# Fitting a nanobody to a thermonuclease family protein

A protein surface that mixes hydrophobic side chains with acids, hydroxyls and exposed backbone poses a chemical problem: a binder must cover the oily parts without stranding polar groups away from water. The target here, a thermonuclease family protein from Roseobacteraceae, presented such a surface across helices and loops.

Target sequence: MVDGDTLWLGRIKVRLNGIDAPERGQPRFAAATRALRDVTRGQVVTRRLNGEKSYDRYIGSCFVGSVDVAAFVIASGNALDCARYSGGRYRSLETQEARRYITQAPYC

Starting nanobody (VHH): QVQLVESGGGLVRTGGSLRLSCAASGSISSPSLAKWYRQAPGLQREWIATIASNDVAGYASSVEGRFTGSRENEETVYLYLNNLEPEDTAVYYCEVYDMDTSKSYWGQGTQVTVSS

This is the structural model for those sequences.
Amino acid sequence: MVDGDTLWLGRIKVRLNGIDAPERGQPRFAAATRALRDVTRGQVVTRRLNGEKSYDRYIGSCFVGSVDVAAFVIASGNALDCARYSGGRYRSLETQEARRYITQAPYC
Amino acid sequence: QVQLVESGGGLVRTGGSLRLSCAASGSISSPSLAKWYRQAPGLQREWIATIASNDVAGYASSVEGRFTGSRENEETVYLYLNNLEPEDTAVYYCEVYDMDTSKSYWGQGTQVTVSS
Repeated sequence: MVDGDTLWLGRIKVRLNGIDAPERGQPRFAAATRALRDVTRGQVVTRRLNGEKSYDRYIGSCFVGSVDVAAFVIASGNALDCARYSGGRYRSLETQEARRYITQAPYC
Repeated sequence: QVQLVESGGGLVRTGGSLRLSCAASGSISSPSLAKWYRQAPGLQREWIATIASNDVAGYASSVEGRFTGSRENEETVYLYLNNLEPEDTAVYYCEVYDMDTSKSYWGQGTQVTVSS
């Protein structure tokens, strides 16, 4: 597990598209990392990659069953919607908790 | 249309415990997130918990460590309230967010009153 919006799936690293989780050193980094770990731990994770790559990461969405793991991380108070890349698709799932403690990245 | 009914609220003394239930009146055929909120008189509705499976949940800092959410299945969700304080007095609502349609279903709420 890397952080709240990036995870290892076998030999590839996947950056979850459209989600903005805290970076190392920021408030709630450990909680967001744990939320992503907990929702995926011991489960079959299905990936849907969008064809983009960042240096060592593929970009896409991940699912446990039909549950979008990014949706859970956001809905559990641990990340924000990154509208530039999501088109606002997770905005309704944000919590006041996350908005209080997480500073959104400037590229969102 | 799915209807949700909360139950289990009541009057309890400080330090007491309650179990709230949220039950769907119909089938939810797609994956969902179960969420709990509360609203004290005159205040905004406040998110307090999200439960994706029986093993995975997230909580607002105001209730973490005292409240525990769990799902029996897609149609029944619990919220265990422990070590209750007067500031926990509120109407508690459940929401089920359907991940396929992006629609939410809400209950009408159950009153929790915590006395000194």

All structures and binding outcomes below were computed, and none was measured in an experiment. Numbering is sequential along each chain and follows no antibody scheme. Mutations always refer to the binder.

## Trial 1: K35F and T50K

Binder K35, in CDR1, grazed target A75 and L93. Binder T50, in CDR2, lay against target F72, A75 and S76 and hydrogen-bonded to the A75 backbone. With K35F and T50K, the design was far less likely to bind, by the model. No reliable pose emerged. Lysine may have crowded the threonine's site, but the mutations were not separated.

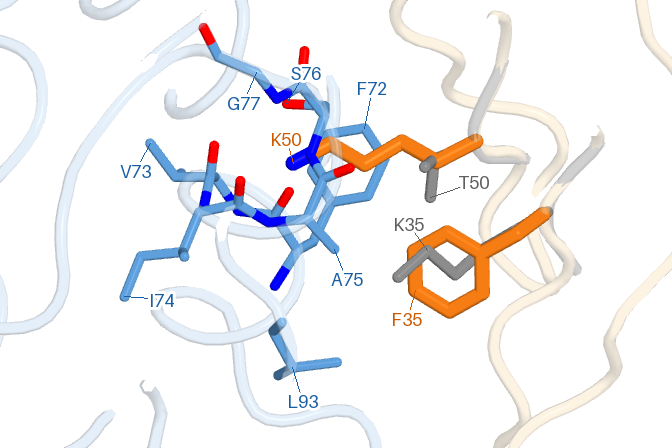
T50K and K35F overlaid on the earlier pose near target F72, A75 and L93, with old side chains gray, new ones orange and target residues blue. Here and below, any dashes link polar atoms that lie close in one sampled model; the text counts only contacts that most of the models share.

## Trial 2: L33I

L33I rearranged a CDR1 side chain that rested on target F72. The model judged binding much less likely. Isoleucine met target A71 and A75 instead, and binder K35 gained a hydrogen bond to the target L93 backbone. Leaving the aromatic ring may have been costly in this setting.

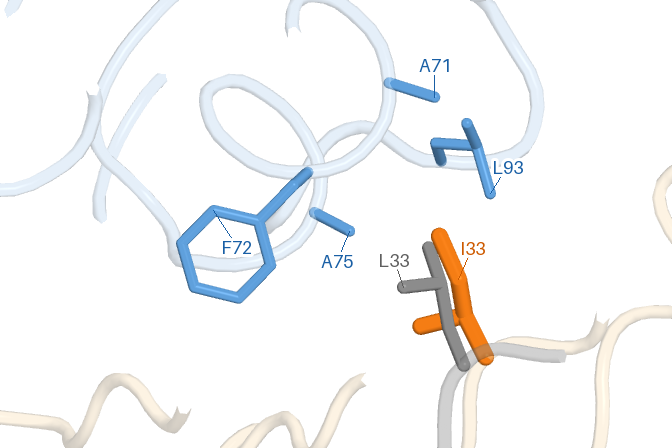
L33I beside target A71, F72, A75 and L93.

## Trial 3: V56Y

V56Y enlarged a CDR2 residue that contacted target D38, V39 and F72. The predicted chance of binding fell sharply, so the starting design remained in place. The variant could not be positioned with confidence, perhaps because the ring needed more room than the site offered.

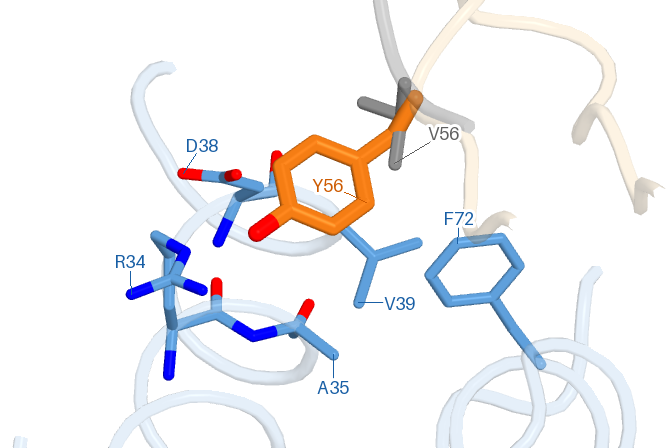
V56Y overlaid on the earlier pose near target D38, V39 and F72.

## Trial 4: D55G, V56T and S102Q

V56T altered the same valine, while D55G and S102Q replaced residues with no stable target contact. This combination was more likely to bind, by the model, and became the best design so far.

Threonine kept the valine's contacts and hydrogen-bonded to the target D38 backbone. Binder G55 made no stable contact, and Q102 only brushed target R89. Threonine offers a hydroxyl within valine's shape, which plausibly suited this partly polar spot, although the gain cannot be assigned to one mutation.

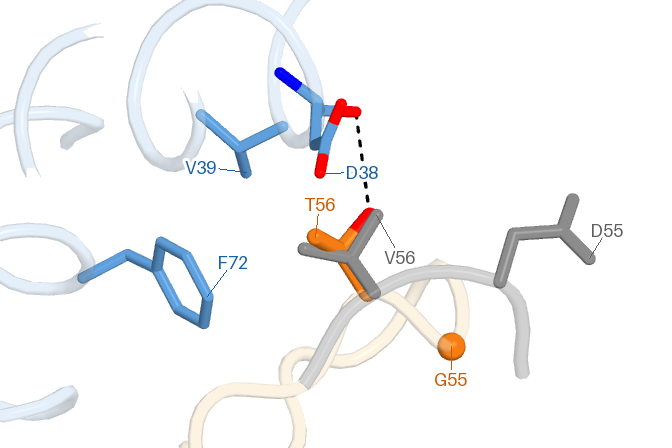
V56T and D55G with target D38, V39 and F72.

## Trial 5: P31A and S32N

In CDR1, P31A removed a proline lying against target S66, and S32N changed a serine without a steady partner. Predicted binding became more likely, and both mutations were carried forward.

The backbone of binder A31 now hydrogen-bonded to target S66, as did the backbone and side chain of binder S30. Binder K35 bonded to the target L93 backbone, while binder S61 lost a hydrogen bond to target E97 and binder M99 eased away from target D68. Replacing proline frees a backbone NH and relaxes the chain, which may have helped, but S32N could also have contributed.

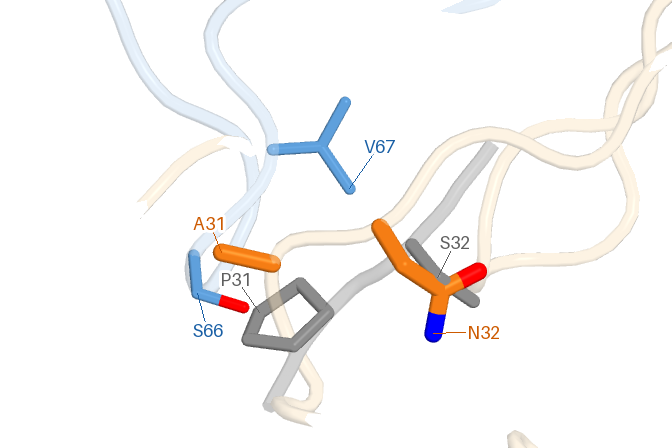
P31A and S32N near target S66 and V67.

## Trial 6: A57F

A57F put a ring on a CDR2 residue that skimmed target F72. The modelled likelihood of binding was essentially unchanged, and alanine was retained. Phenylalanine also only skimmed F72, suggesting that its bulk found little use. New contacts from binder K35 to target A75 and binder N54 to target V67 brought no evident benefit.

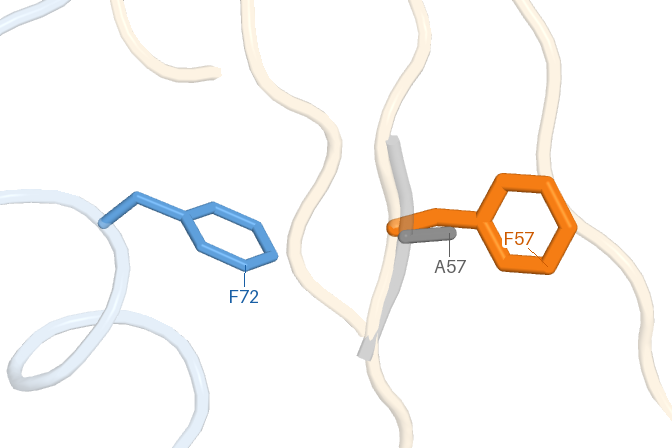
A57F beside target F72.

## Trial 7: M99S

M99S shortened a CDR3 side chain in light contact with target S66, V67, D68 and A71. By the model, the variant was less likely to bind, and it was dropped.

Serine grazed target S66 and R89. Hydrogen bonds from binder K35 and Y97 to target L93 and S92, respectively, disappeared, while binder N54 and S61 gained bonds to target V39 and E97. Methionine may have helped seat its neighbours despite its light contacts.

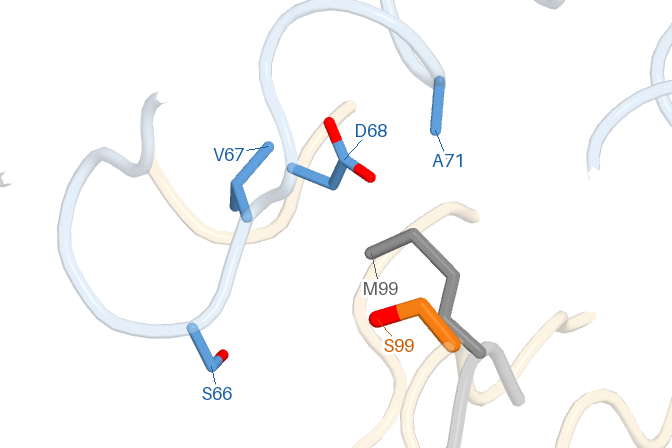
M99S with target S66, V67, D68 and A71.

## Trial 8: L33I

L33I was applied to the best design so far, in which the leucine contacted target A71, F72 and L93. The model found binding more likely, and the mutation was kept.

Isoleucine lay against target A71, A75 and L93. Binder K35 gained contact with target A75 and binder N54 with target V67, although binder S30 lost its side-chain bond to target S66. The same mutation had been strongly unfavorable in trial 2. The intervening changes probably altered how CDR1 sat, letting isoleucine reach L93, so a substitution's value can depend on its neighbours.

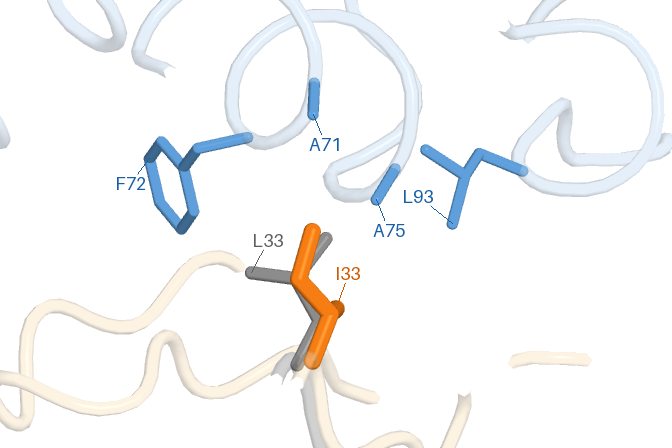
L33I among target A71, F72, A75 and L93.

## Trial 9: T50V

T50V exchanged a hydroxyl for a methyl group where threonine touched target F72, A75 and S76 and bonded to the A75 backbone. Binding became less likely in the model, and threonine stayed. Valine kept those neighbours but lost the hydrogen bond, and binder framework residue W47 lost contact with target G77 and E97. Because the shapes are so similar, the hydroxyl probably made the difference.

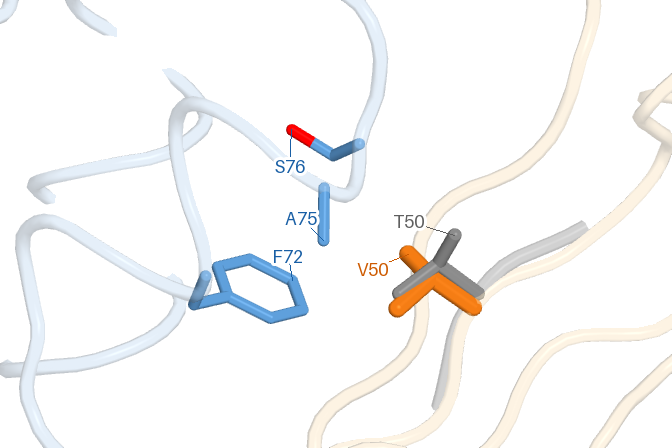
T50V against target F72, A75 and S76.

## Trial 10: S30T, A57V and G58Q

Binder S30 bonded through its backbone to target S66. Binder A57 and G58 brushed target F72, with G58 also near target S76. Together, S30T, A57V and G58Q made predicted binding far less likely.

T30 and V57 preserved the earlier contacts. Glutamine reached target A35, F72 and S76 and hydrogen-bonded to D38, while binder W47 lost target G77. Filling the space beside glycine may have disturbed the fit, though its effect was not isolated.

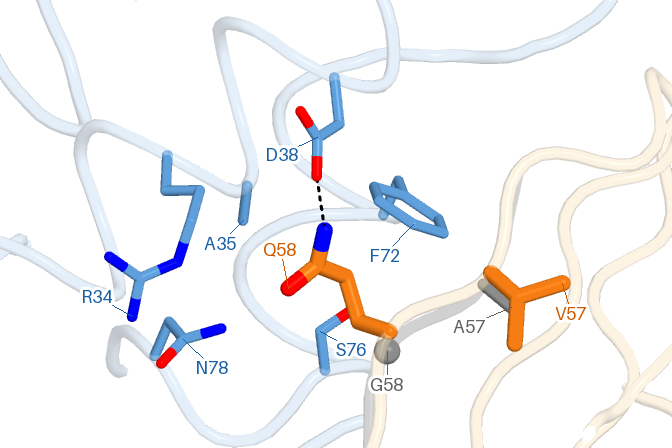
G58Q and A57V near target A35, D38, F72 and S76.

## Trial 11: K35Y and A57V

K35Y replaced a lysine that lay against target A75 and bonded to the L93 backbone, while A57V again changed the alanine near target F72. The pair was much less likely to bind, by the model, and gave no dependable pose. A rigid ring probably could not reproduce lysine's slender reach, but A57V may have shared the blame.

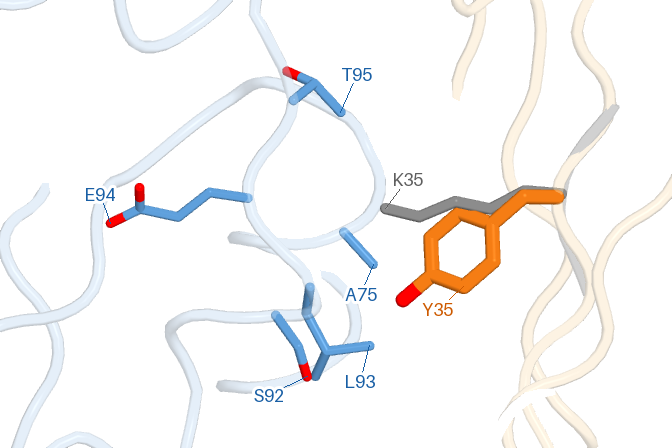
K35Y overlaid on the earlier pose near target A75 and L93.

## Trial 12: S30H, A57V and M99R

Binder M99 by now nestled against target A71, Y90 and L93. M99R was combined with S30H and A57V, at the positions facing target S66 and F72. The computed likelihood of binding dropped steeply, and the pose was uncertain. Placing a charge in a largely hydrophobic patch was one possible cause among these changes.

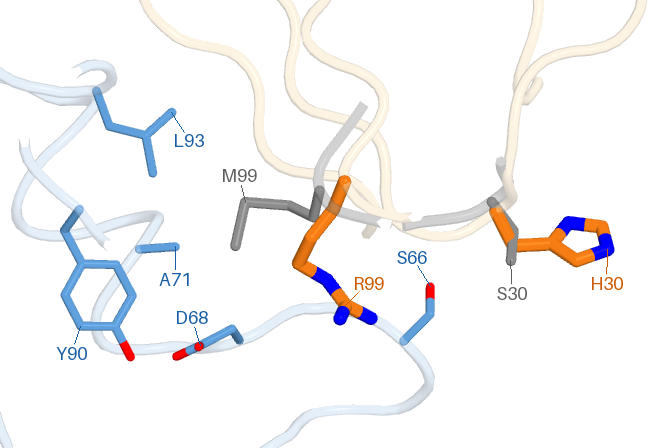
M99R and S30H overlaid on the earlier pose near target S66, A71, Y90 and L93.

## Trial 13: Y97T and M99H

Y97T and M99H changed the CDR3 tyrosine covering target S92 and L93 and the methionine against target A71, Y90 and L93. The model rated this design far less likely to bind. Threonine retained only L93, while histidine kept A71 and Y90. The more polar pair probably covered the area around target L93 less well.

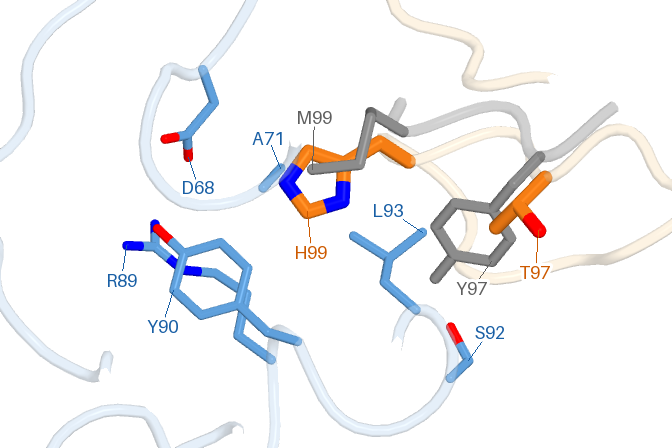
M99H and Y97T with target A71, Y90, S92 and L93.

## Trial 14: G58E

G58E added an acidic side chain where glycine lightly touched target F72 and S76. Binding was predicted to be much less likely.

Glutamate formed a salt bridge with target R34 and contacted A35, F72 and S76, but it also approached the negative charge of target D38. Binder W47 lost target G77 and E97. Repulsion may have contributed, yet the neutral glutamine in trial 10 also accompanied a loss at W47, suggesting that bulk was a shared problem.

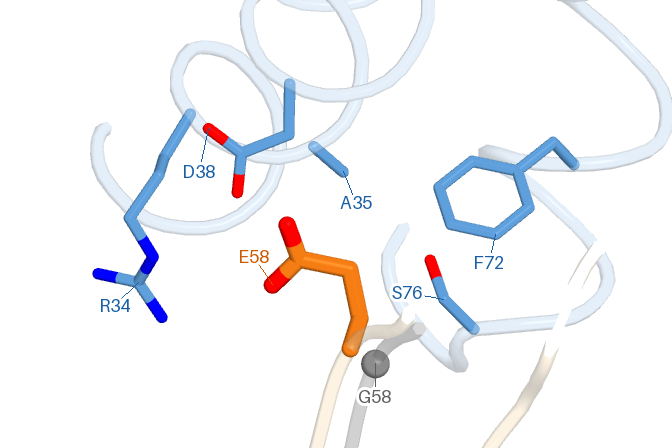
G58E near target R34, D38, F72 and S76.

## Trial 15: T56Y

T56Y replaced the threonine set against target D38, V39 and F72. By the model, this left the design far less likely to bind. Tyrosine reached the same residues, but the binder shifted on the target. Together with trial 3, this suggested that the position needed a compact side chain.

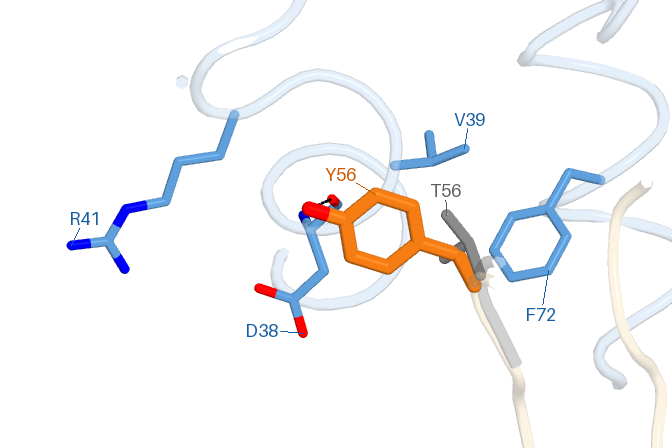
T56Y beside target D38, V39, R41 and F72.

## Trial 16: T50G and A52E

T50G removed the side chain that met target F72, A75 and S76, and A52E replaced an alanine tucked against target V67 and F72. Modelled binding became much less likely, with no trustworthy pose. Either losing threonine's packing and hydrogen bond or pressing an acid into a hydrophobic patch could have been responsible.

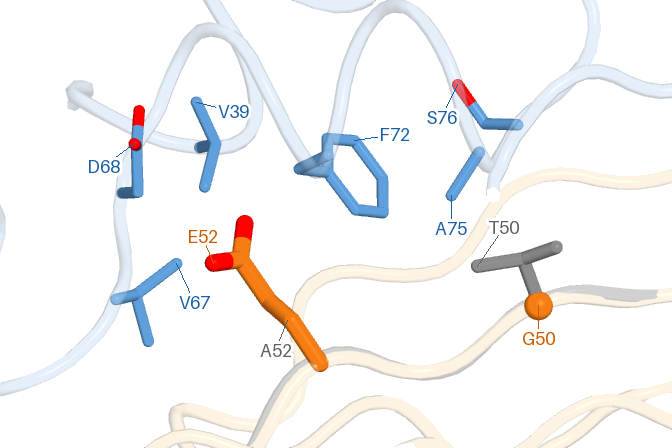
A52E and T50G overlaid on the earlier pose near target V67, F72, A75 and S76.

## Trial 17: S30Q, N54L and Y97M

Binder S30 bonded to target S66, binder N54 contacted target V67, and binder Y97 covered target S92 and L93. With S30Q, N54L and Y97M, the predicted chance of binding fell greatly.

Glutamine merely grazed target S66 and V67, leucine brushed target Q43 and V64, and methionine retained only L93. Binder A31 gained contact with S66, but binder I33 and M99 lost target L93 and A71, respectively. The loosening appeared widespread and could not be traced to one mutation.

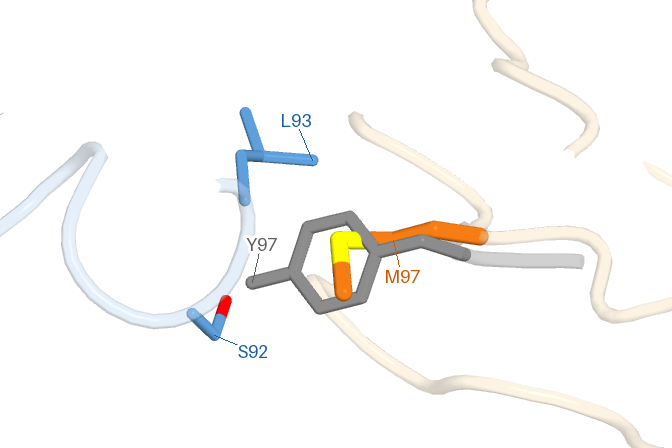
Y97M beside target S92 and L93.

## Trial 18: M99Y

M99Y put an aromatic ring where methionine met target A71, Y90 and L93. The variant was less likely to bind, according to the model. Tyrosine kept only A71. Binder I33 traded target A71 and L93 for F72, and binder S53 gained a hydrogen bond to target S66. Flexible, nonpolar methionine probably followed this surface better.

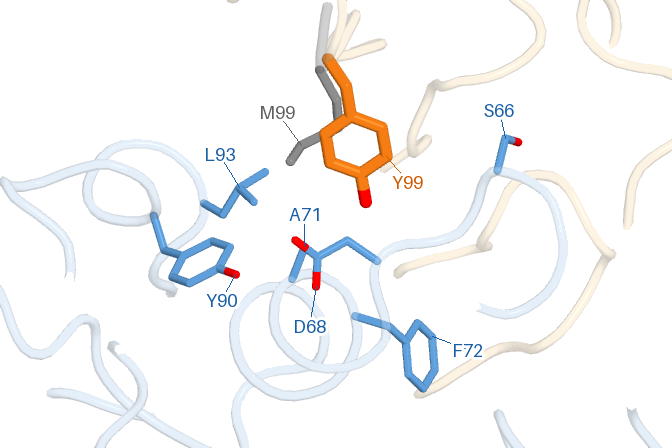
M99Y among target A71, F72, Y90 and L93.

## Trial 19: Y97G

Y97G deleted the side chain lying over target S92 and L93. The model considered binding far less likely. Glycine made no lasting target contact, suggesting that the ring's coverage mattered, although added loop flexibility may also have hurt.

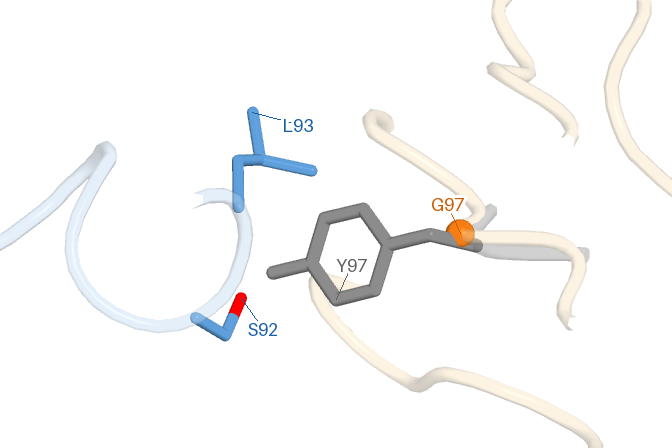
Y97G near target S92 and L93.

## What the predictions favor

The best design overall came from trial 8 and carried P31A, S32N, L33I, D55G, V56T and S102Q. By the model, it was far more likely to bind than the start, and its interface was predicted with confidence.

Final sequence: QVQLVESGGGLVRTGGSLRLSCAASGSISSANIAKWYRQAPGLQREWIATIASNGTAGYASSVEGRFTGSRENEETVYLYLNNLEPEDTAVYYCEVYDMDTQKSYWGQGTQVTVSS

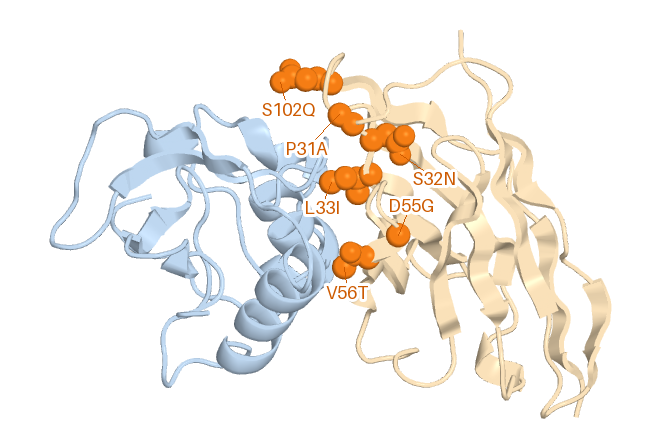
The final complex, with the target pale blue, the binder pale orange and side chains that differ from the start as orange spheres.

The predictions favor close, mostly nonpolar coverage of target V67, A71, F72, A75 and L93. On the binder, that means a small A52, an aromatic Y97, a flexible M99 and, only in the later sequence context, isoleucine at 33. Compact threonine suits position 56, while N54 and framework W47 extend the contact surface.

They also favor well-placed hydrogen bonds. The binder's T50 hydroxyl and K35 amine reach the target backbone at A75 and L93, and the binder backbone at S30 and S61 meets target S66 and E97.

The predictions argue against tyrosine at binder position 56, long side chains in place of G58, removal of the T50 hydroxyl or Y97 ring, and polar or rigid replacements for M99. With less certainty, because those mutations came in groups, they also discourage rings at 35 and an acid at 52. At this site, extra contacts appear worthwhile only when they preserve the surrounding fit.